Designing an antibody against the N-terminal domain of mouse IGFBP-3

A tyrosine on a surface loop is the landmark of this site, which also takes in cysteine-rich loops, short helices and several charged side chains. The target is the N-terminal domain of mouse insulin-like growth factor-binding protein 3, and the binder is an antibody Fv. All structures and outcomes here are a model's predictions, plausible but untested by experiment.

Target sequence: PVVRCEPCDARALSQCAPPPTAPACTELVREPGCGCCLTCALREGDACGVYTERCGTGLRCQPRPAEQYPLRALLNGRGFCANA

Starting design: VH: EVQLLESGGGLVQPGGSLRLSCAASGFTFSSYNMSWVRQAPGKGLEWVSSISSSGGITYYADSVKGRFTISRDNSKNTLYLQMNSLRAEDTAVYYCARGNRGSGFPGFPLDVWGQGTTVTVSS VL: QAVLTQPASLSASPGASASLTCTLRSGINVGGMSIYWYQQKPGSPPQYLLRYYADYNKQQGSGVPSRFSGSKDASANAGILLISGLQSEDEADYYCMIWHEGGMVFGGGTKLTVL

Predicted complex (target, then binder):
Amino acid sequence: PVVRCEPCDARALSQCAPPPTAPACTELVREPGCGCCLTCALREGDACGVYTERCGTGLRCQPRPAEQYPLRALLNGRGFCANA
Amino acid sequence: EVQLLESGGGLVQPGGSLRLSCAASGFTFSSYNMSWVRQAPGKGLEWVSSISSSGGITYYADSVKGRFTISRDNSKNTLYLQMNSLRAEDTAVYYCARGNRGSGFPGFPLDVWGQGTTVTVSS
Amino acid sequence: QAVLTQPASLSASPGASASLTCTLRSGINVGGMSIYWYQQKPGSPPQYLLRYYADYNKQQGSGVPSRFSGSKDASANAGILLISGLQSEDEADYYCMIWHEGGMVFGGGTKLTVL
Repeated sequence: PVVRCEPCDARALSQCAPPPTAPACTELVREPGCGCCLTCALREGDACGVYTERCGTGLRCQPRPAEQYPLRALLNGRGFCANA
Repeated sequence: EVQLLESGGGLVQPGGSLRLSCAASGFTFSSYNMSWVRQAPGKGLEWVSSISSSGGITYYADSVKGRFTISRDNSKNTLYLQMNSLRAEDTAVYYCARGNRGSGFPGFPLDVWGQGTTVTVSS
Repeated sequence: QAVLTQPASLSASPGASASLTCTLRSGINVGGMSIYWYQQKPGSPPQYLLRYYADYNKQQGSGVPSRFSGSKDASANAGILLISGLQSEDEADYYCMIWHEGGMVFGGGTKLTVL
């Protein structure tokens, strides 16, 4: 069955903490899953996984080529943010 | 003021059932993921179950799968845990805890906790 | 093999710093995880302290003093909770937590004694 996210309406957004700002955070992304609030994007080359914040625009969390079990690598935080 | 208040704990024999409730106030309950976390006497924290803000997605620890059912009634601002086939190792203080909002992964960050309700499973 | 390992106890003097470690099982990379920290005083429920992924990506819990901070030790594959300027009220149990394999996993907890 398809999992539906609740809409990110004005009420949901009004309850978010203020988003991070420059210079510490250079790009904002939505929190993982169905979340509505903005968090700081992970940077190119940063370690990532299924349960971390999202990689920035144009990047995906990818396992390293040497990983014998790519999905398990991502579940264990052994991915890195790289161009798709 | 944001508050969570658990109830429904008590003494029960092995194989018995209990239903825990958690009454929420001071926030928009329907916007938040919710979790149950337990703590056996003198032991650490153990996650039990989580439920998405709409109730459409549930998660369970392996130790309780098939025996416990998490649910919520957003019209009553109440979270529930139905516990069946109880065992001695289920003896613990059960906390309800507020997760993230906006329907992300259930259980992040558990920023508000209730005072807990005690479940004792004993002959 | 436990997913998260914390030392059972730690002692430190008032005014000093305490460094509480949370070591992840081999195969899990601390660099690719957000680590959550909780404090629990005797007779009370746990309280959320903070989340740490990196200095640029972290969150302090509401009302939590800035003397509580997070970091990571990549060589030890561990998250770290640093408490500076220790006060007697910091005496408590401290738990780390990560989301792993479809659920939340807590460490066993560290009892911090302030002497």

The prefixes H: and L: mark the binder's heavy and light chains, and residues without a prefix belong to the target. Numbering runs sequentially along each chain and follows no antibody scheme. Each round mutates the incumbent, the best design so far, and is judged against it.

1. What does H:S103V do in CDR-H3? Result: the modelled interaction is about as strong as before, so the starting design stays. H:Ser103 only grazes Glu6 and the stretch from Gly33 to Gly35. Valine adds nonpolar surface against Arg4, Cys5, Glu6 and Cys34, and H:Phe105 settles against Val50 and Tyr51, yet the extra contact brings no clear benefit.

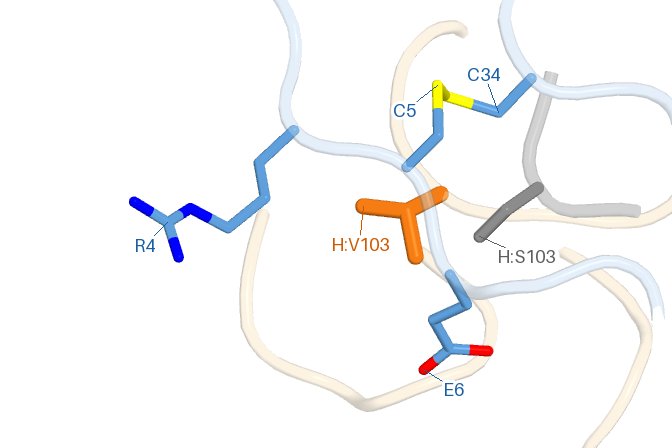
H:S103V beside Arg4, Cys5, Glu6 and Cys34, with the old binder overlaid on the new pose, the old side chain gray, the new one orange and target residues blue. Here and below, any dashes link polar atoms that lie close in one sampled model; a bond that most other predictions lack is treated as absent in the text.

2. How does H:R101Y fare in the same loop? Result: the modelled interaction gets weaker, and arginine stays. H:Arg101 rests against the helical residues Ala12 and Gln15. Tyrosine keeps those contacts, reaches Cys16 and Cys37, and hydrogen-bonds to the helix backbone. These apparent gains leave the loss unexplained.

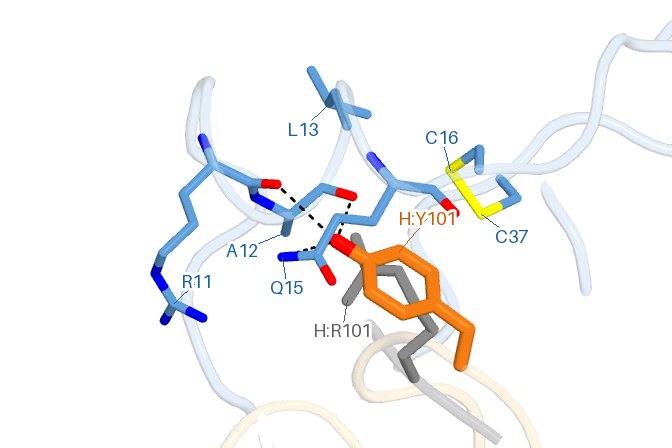
H:R101Y with Arg11, Ala12, Gln15, Cys16 and Cys37.

3. What follows from L:M33H in CDR-L1? Result: there is little change in the modelled interaction, and methionine is retained. Both side chains lie against Asn76, although L:Ile28 loses its own contact there after the mutation. The position seems to accept a polar ring as readily as a flexible nonpolar chain.

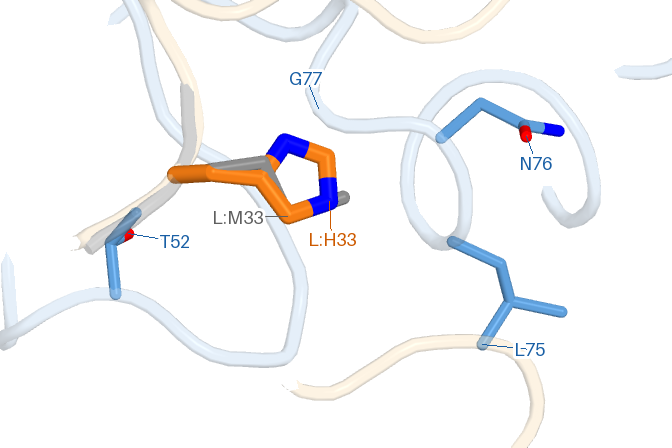
L:M33H near Thr52, Leu75, Asn76 and Gly77.

4. What happens with L:Y53K in CDR-L2? Result: the modelled interaction becomes far weaker, so the mutation is dropped. L:Tyr53 lies against Leu42 and Thr52 and hydrogen-bonds to the Ala47 backbone. With lysine, the binder cannot be placed reliably. A flexible, charged chain is probably a poor substitute for a ring that combines packing with a well-placed hydrogen bond.

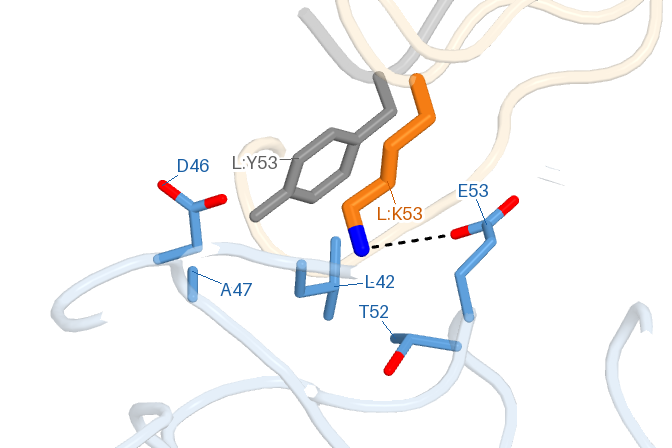
L:Y53K with Leu42, Asp46, Ala47, Thr52 and Glu53.

5. Does L:W99T in CDR-L3 make a difference? Result: the modelled interaction holds about level, and the incumbent stands. Threonine touches Tyr51, as the much larger tryptophan does, while the heavy chain gains contacts that include a salt bridge from H:Arg101 to Asp9. The big ring appears dispensable.

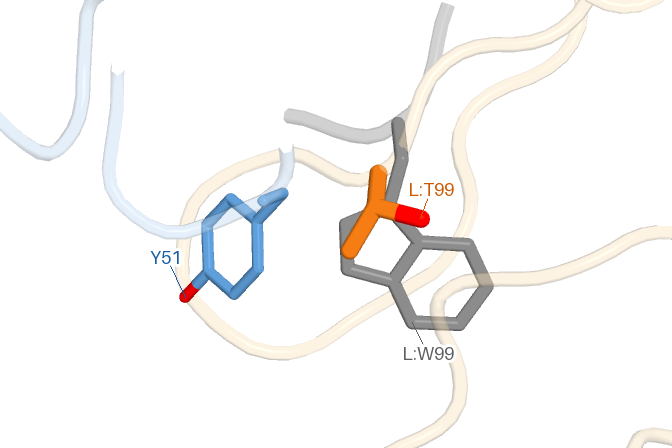
L:W99T next to Tyr51.

6. What is the effect of H:R101T? Result: a much weaker modelled interaction leaves arginine in place. No dependable pose emerges, so new contacts cannot be read. Threonine may be too short or offer too little nonpolar surface to replace arginine's packing against Ala12 and Gln15.

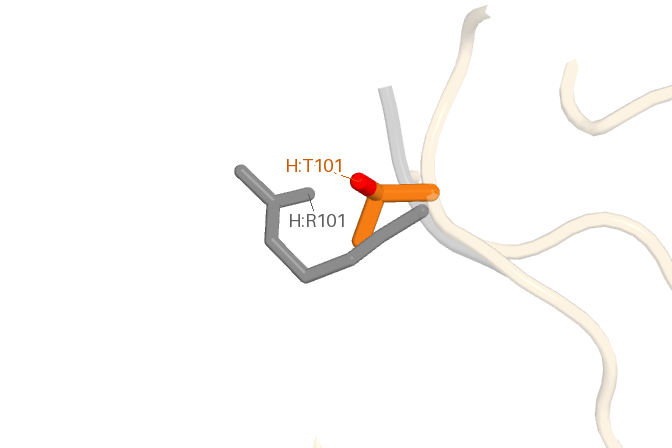
H:R101T with the old binder overlaid on the new pose and no target residue near enough to draw.

7. How does the design respond to H:F108R in CDR-H3? Result: the modelled interaction gets stronger, and this design becomes the incumbent. H:Phe108 only brushes Tyr51, whereas arginine lies against Pro32. Its longer, more flexible side chain may reach surface that the rigid ring cannot. No salt bridge appears, so charge pairing is not an evident cause.

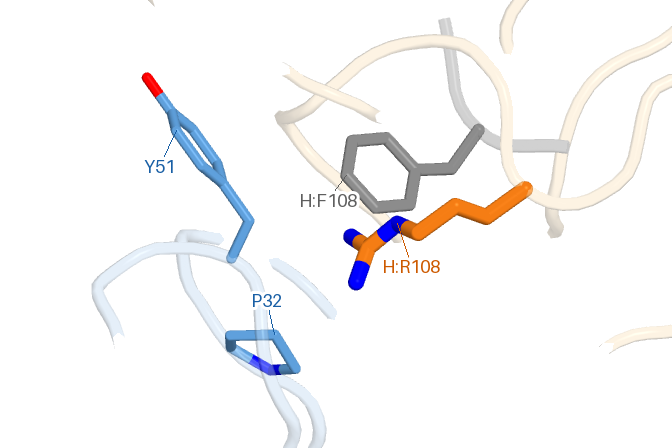
H:F108R with Pro32 and Tyr51.

8. What does H:R101Y do with H:Arg108 present? Result: it again weakens the modelled interaction and is set aside. H:Arg101 touches Ala12 and Gln15 and hydrogen-bonds to the Ala12 backbone. Tyrosine instead bonds to the backbones of Pro7 and Asp9 and lies against Cys8, Ala12 and Cys36. Why this arrangement is less favorable is unclear.

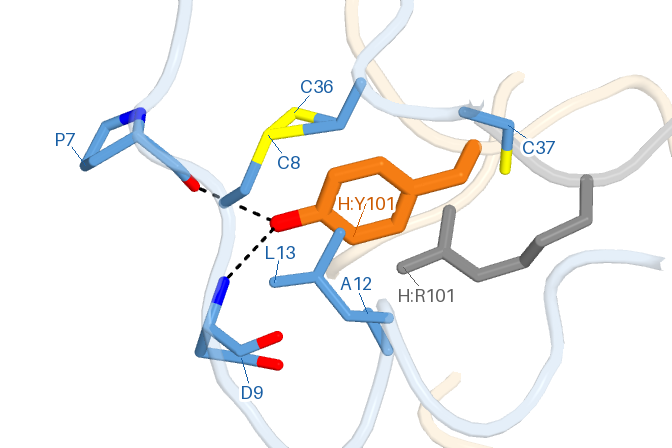
H:R101Y among Pro7, Cys8, Asp9, Ala12 and Cys36.

9. Where does L:Y56R in CDR-L2 lead? Result: the modelled interaction weakens, and tyrosine stays. L:Tyr56 rests against Cys40, Leu42 and Arg43 and hydrogen-bonds to Asp46. Arginine forms a salt bridge with Asp46, but gives up Leu42 and brings positive charge close to Arg43. Repulsion and lost packing plausibly outweigh the new pairing.

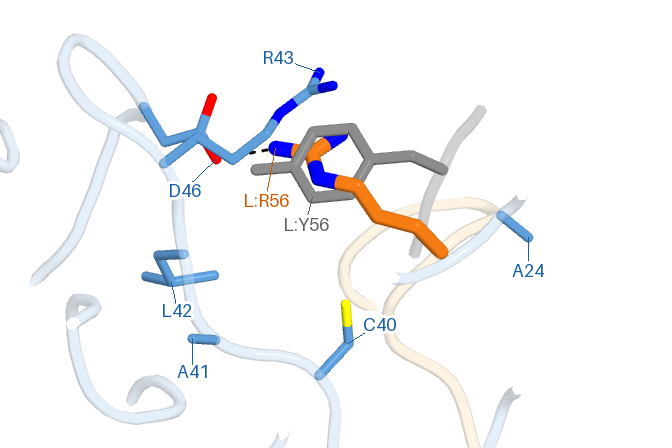
L:Y56R beside Cys40, Leu42, Arg43 and Asp46.

10. What comes of L:N29Q in CDR-L1? Result: modelled strength is much the same, and asparagine remains. The longer amide keeps the backbone-to-backbone hydrogen bond with Asn76 and the contact with Arg78, but the bond to Gly77 disappears and the pose shifts. The tolerance may reflect a backbone contact that either residue can supply.

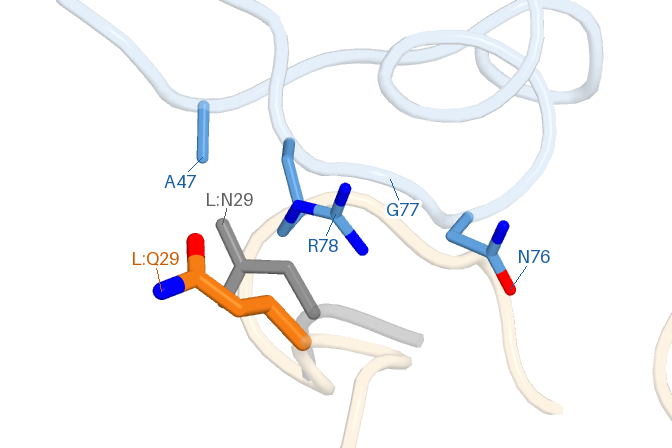
L:N29Q with Ala47, Asn76, Gly77 and Arg78.

11. How does L:W99I compare with the incumbent? Result: the modelled interaction is essentially unchanged, so isoleucine is not adopted. It takes over tryptophan's contact with Tyr51, again suggesting that this position needs no aromatic ring. New heavy-chain hydrogen bonds to Glu6, Gln15 and Glu31 bring no net advantage.

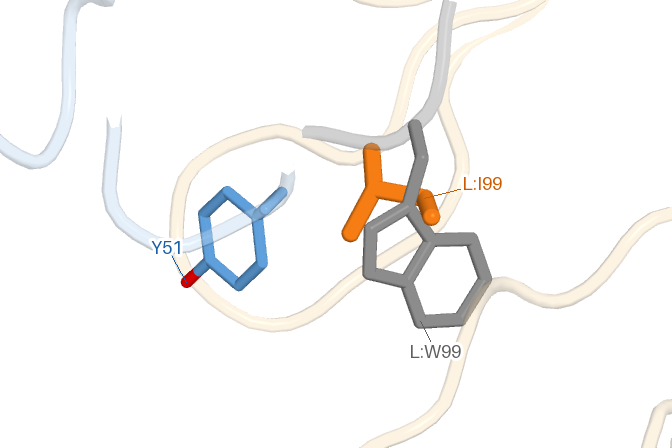
L:W99I next to Tyr51.

12. What does L:W99T do now that the incumbent carries H:Arg108? Result: the modelled interaction grows stronger, and the mutation is carried forward. Threonine keeps the Tyr51 contact. Elsewhere, H:Thr28 meets Arg11, H:Ser103 meets Glu6 and H:Arg101 bonds to the Gln15 backbone, while L:Tyr53 leaves Thr52. Since this mutation is neutral in round 5, its benefit seems to depend on H:Arg108, perhaps through how the heavy chain settles.

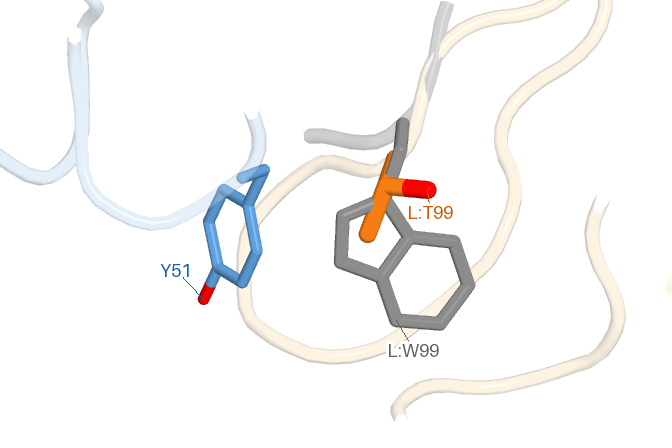
L:W99T alongside Tyr51.

13. How does H:R101Y behave with both H:Arg108 and L:Thr99 present? Result: this time the modelled interaction stays about even, and the incumbent holds. H:Arg101 now lies against Gln15, Cys16 and Cys37. Tyrosine touches Ala12, Gln15 and Cys36 and makes a backbone-to-backbone hydrogen bond with Cys36, but H:Thr28 loses contacts with Arg11 and Gln15. Gains and losses may cancel.

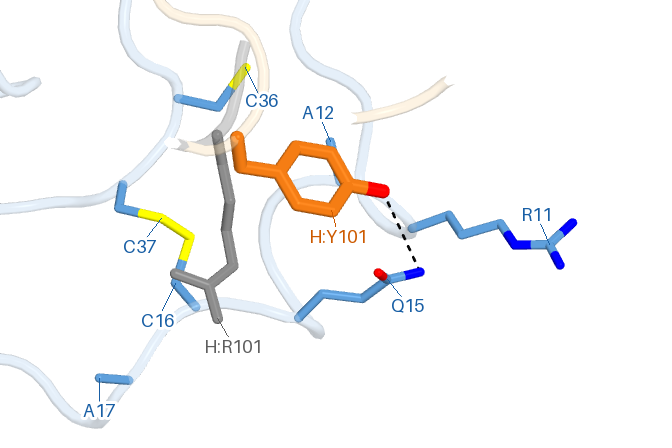
H:R101Y near Ala12, Gln15, Cys16, Cys36 and Cys37.

14. What is the outcome of H:S31R in CDR-H1? Result: the modelled interaction gets weaker, so serine is kept. H:Ser31 sits against Ala12, whereas arginine forms salt bridges with Glu6 and Asp9. Meanwhile H:Thr28 loses contacts with Arg11 and Gln15, and H:Ser53 loses its hydrogen bond to Glu6. The new charge pairs may not repay that disruption.

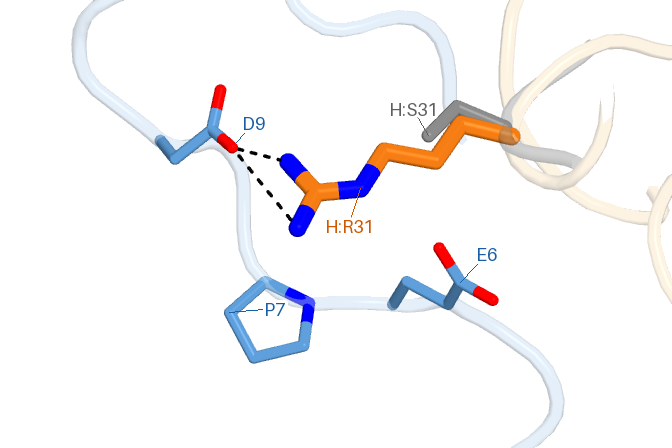
H:S31R with Glu6, Pro7 and Asp9, the old binder overlaid on the new pose.

15. What happens with H:R101I? Result: the modelled interaction strengthens, giving a new incumbent. Isoleucine gives up arginine's hydrogen bond to the Gln15 backbone but still touches Gln15, Cys16 and Cys37. It adds packing against Ala12 and Cys36, plus a backbone-to-backbone bond with Cys36. A compact hydrophobic side chain appears to suit this cysteine-lined patch better than bulky tyrosine or the smaller, polar threonine, though threonine is tried only in the starting design.

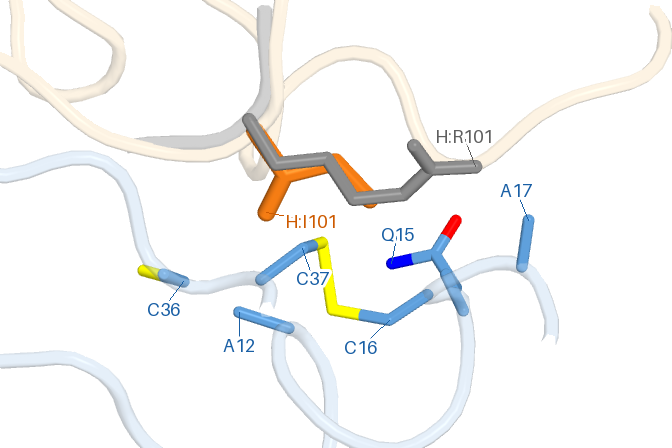
H:R101I among Ala12, Gln15, Cys16, Cys36 and Cys37.

16. How does L:Y56E fare? Result: the modelled interaction is far weaker, and tyrosine remains. Glutamate forms a salt bridge with Arg43 but sits near the like-charged Asp46, and it loses tyrosine's hydrogen bonds and its packing against Cys40, Leu42 and Arg43. As in round 9, a charge meets both a partner and a repelling neighbor. The fuller loss of packing may explain the larger penalty.

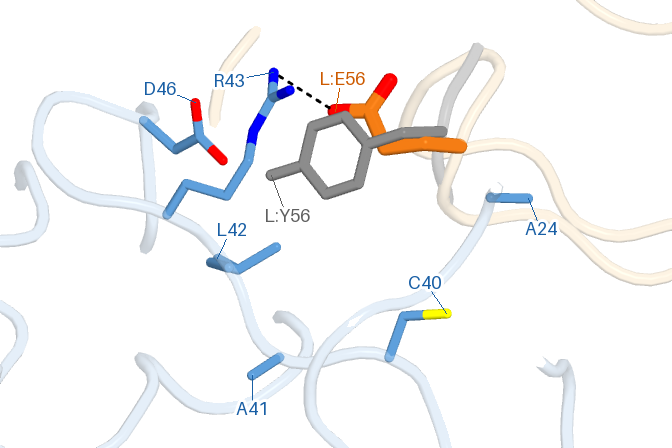
L:Y56E beside Cys40, Leu42, Arg43 and Asp46.

17. Does H:S54I in CDR-H2 change anything? Result: the modelled interaction hardly moves, and serine stays. H:Ser54 hydrogen-bonds to Glu6 through both backbone and side chain. Isoleucine keeps the backbone bond and replaces the other with packing, while new backbone bonds from H:Ser53 and H:Gly55 to Glu6 may compensate.

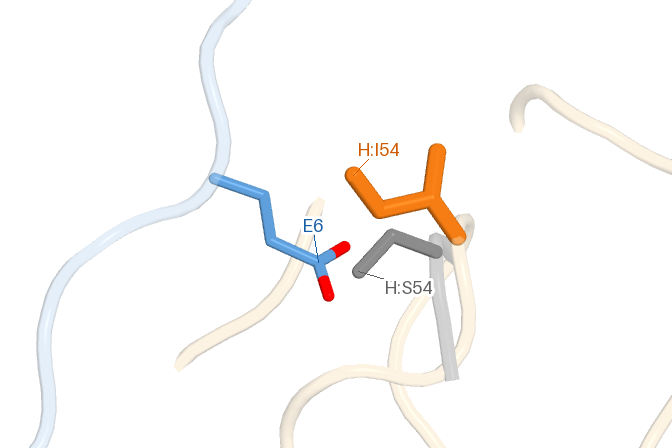
H:S54I next to Glu6.

The best design overall is the incumbent from round 15, carrying H:F108R, L:W99T and H:R101I. Its modelled interaction is far stronger than that of the starting design, and its interface is predicted with confidence.

Final design: VH: EVQLLESGGGLVQPGGSLRLSCAASGFTFSSYNMSWVRQAPGKGLEWVSSISSSGGITYYADSVKGRFTISRDNSKNTLYLQMNSLRAEDTAVYYCARGNIGSGFPGRPLDVWGQGTTVTVSS VL: QAVLTQPASLSASPGASASLTCTLRSGINVGGMSIYWYQQKPGSPPQYLLRYYADYNKQQGSGVPSRFSGSKDASANAGILLISGLQSEDEADYYCMITHEGGMVFGGGTKLTVL

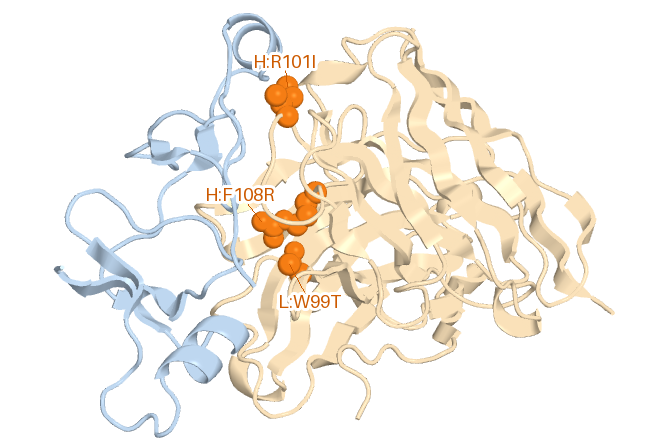
The final complex, with the target pale blue, the binder pale orange and the side chains from H:R101I, H:F108R and L:W99T as orange spheres.

Against this target, the predictions favor tyrosines in CDR-L2 that both pack and hydrogen-bond: L:Tyr53 at Leu42 and Ala47, and L:Tyr56 at Cys40, Leu42, Arg43 and Asp46. In CDR-H3 they favor compact, hydrophobic H:Ile101 between the Ala12 to Gln15 helix and the nearby cysteines, and long, polar H:Arg108, which ends up hydrogen-bonded to the Tyr51 backbone. With that arginine present, small L:Thr99 is preferred against Tyr51.

The favored interface also retains H:Thr28 at Arg11 and Gln15, heavy-chain serines around Glu6, CDR-L1 along Asn76 to Arg78, and an untested salt bridge from L:Arg51 to Glu53. H:Ser54, H:Ser103, L:Asn29 and L:Met33 each tolerate the one replacement tried.

The predictions argue against lysine in place of L:Tyr53, either charge in place of L:Tyr56, threonine or tyrosine in place of H:Ile101, and arginine in place of H:Ser31. On this surface, they favor keeping well-fitted packing over trading it for a new salt bridge.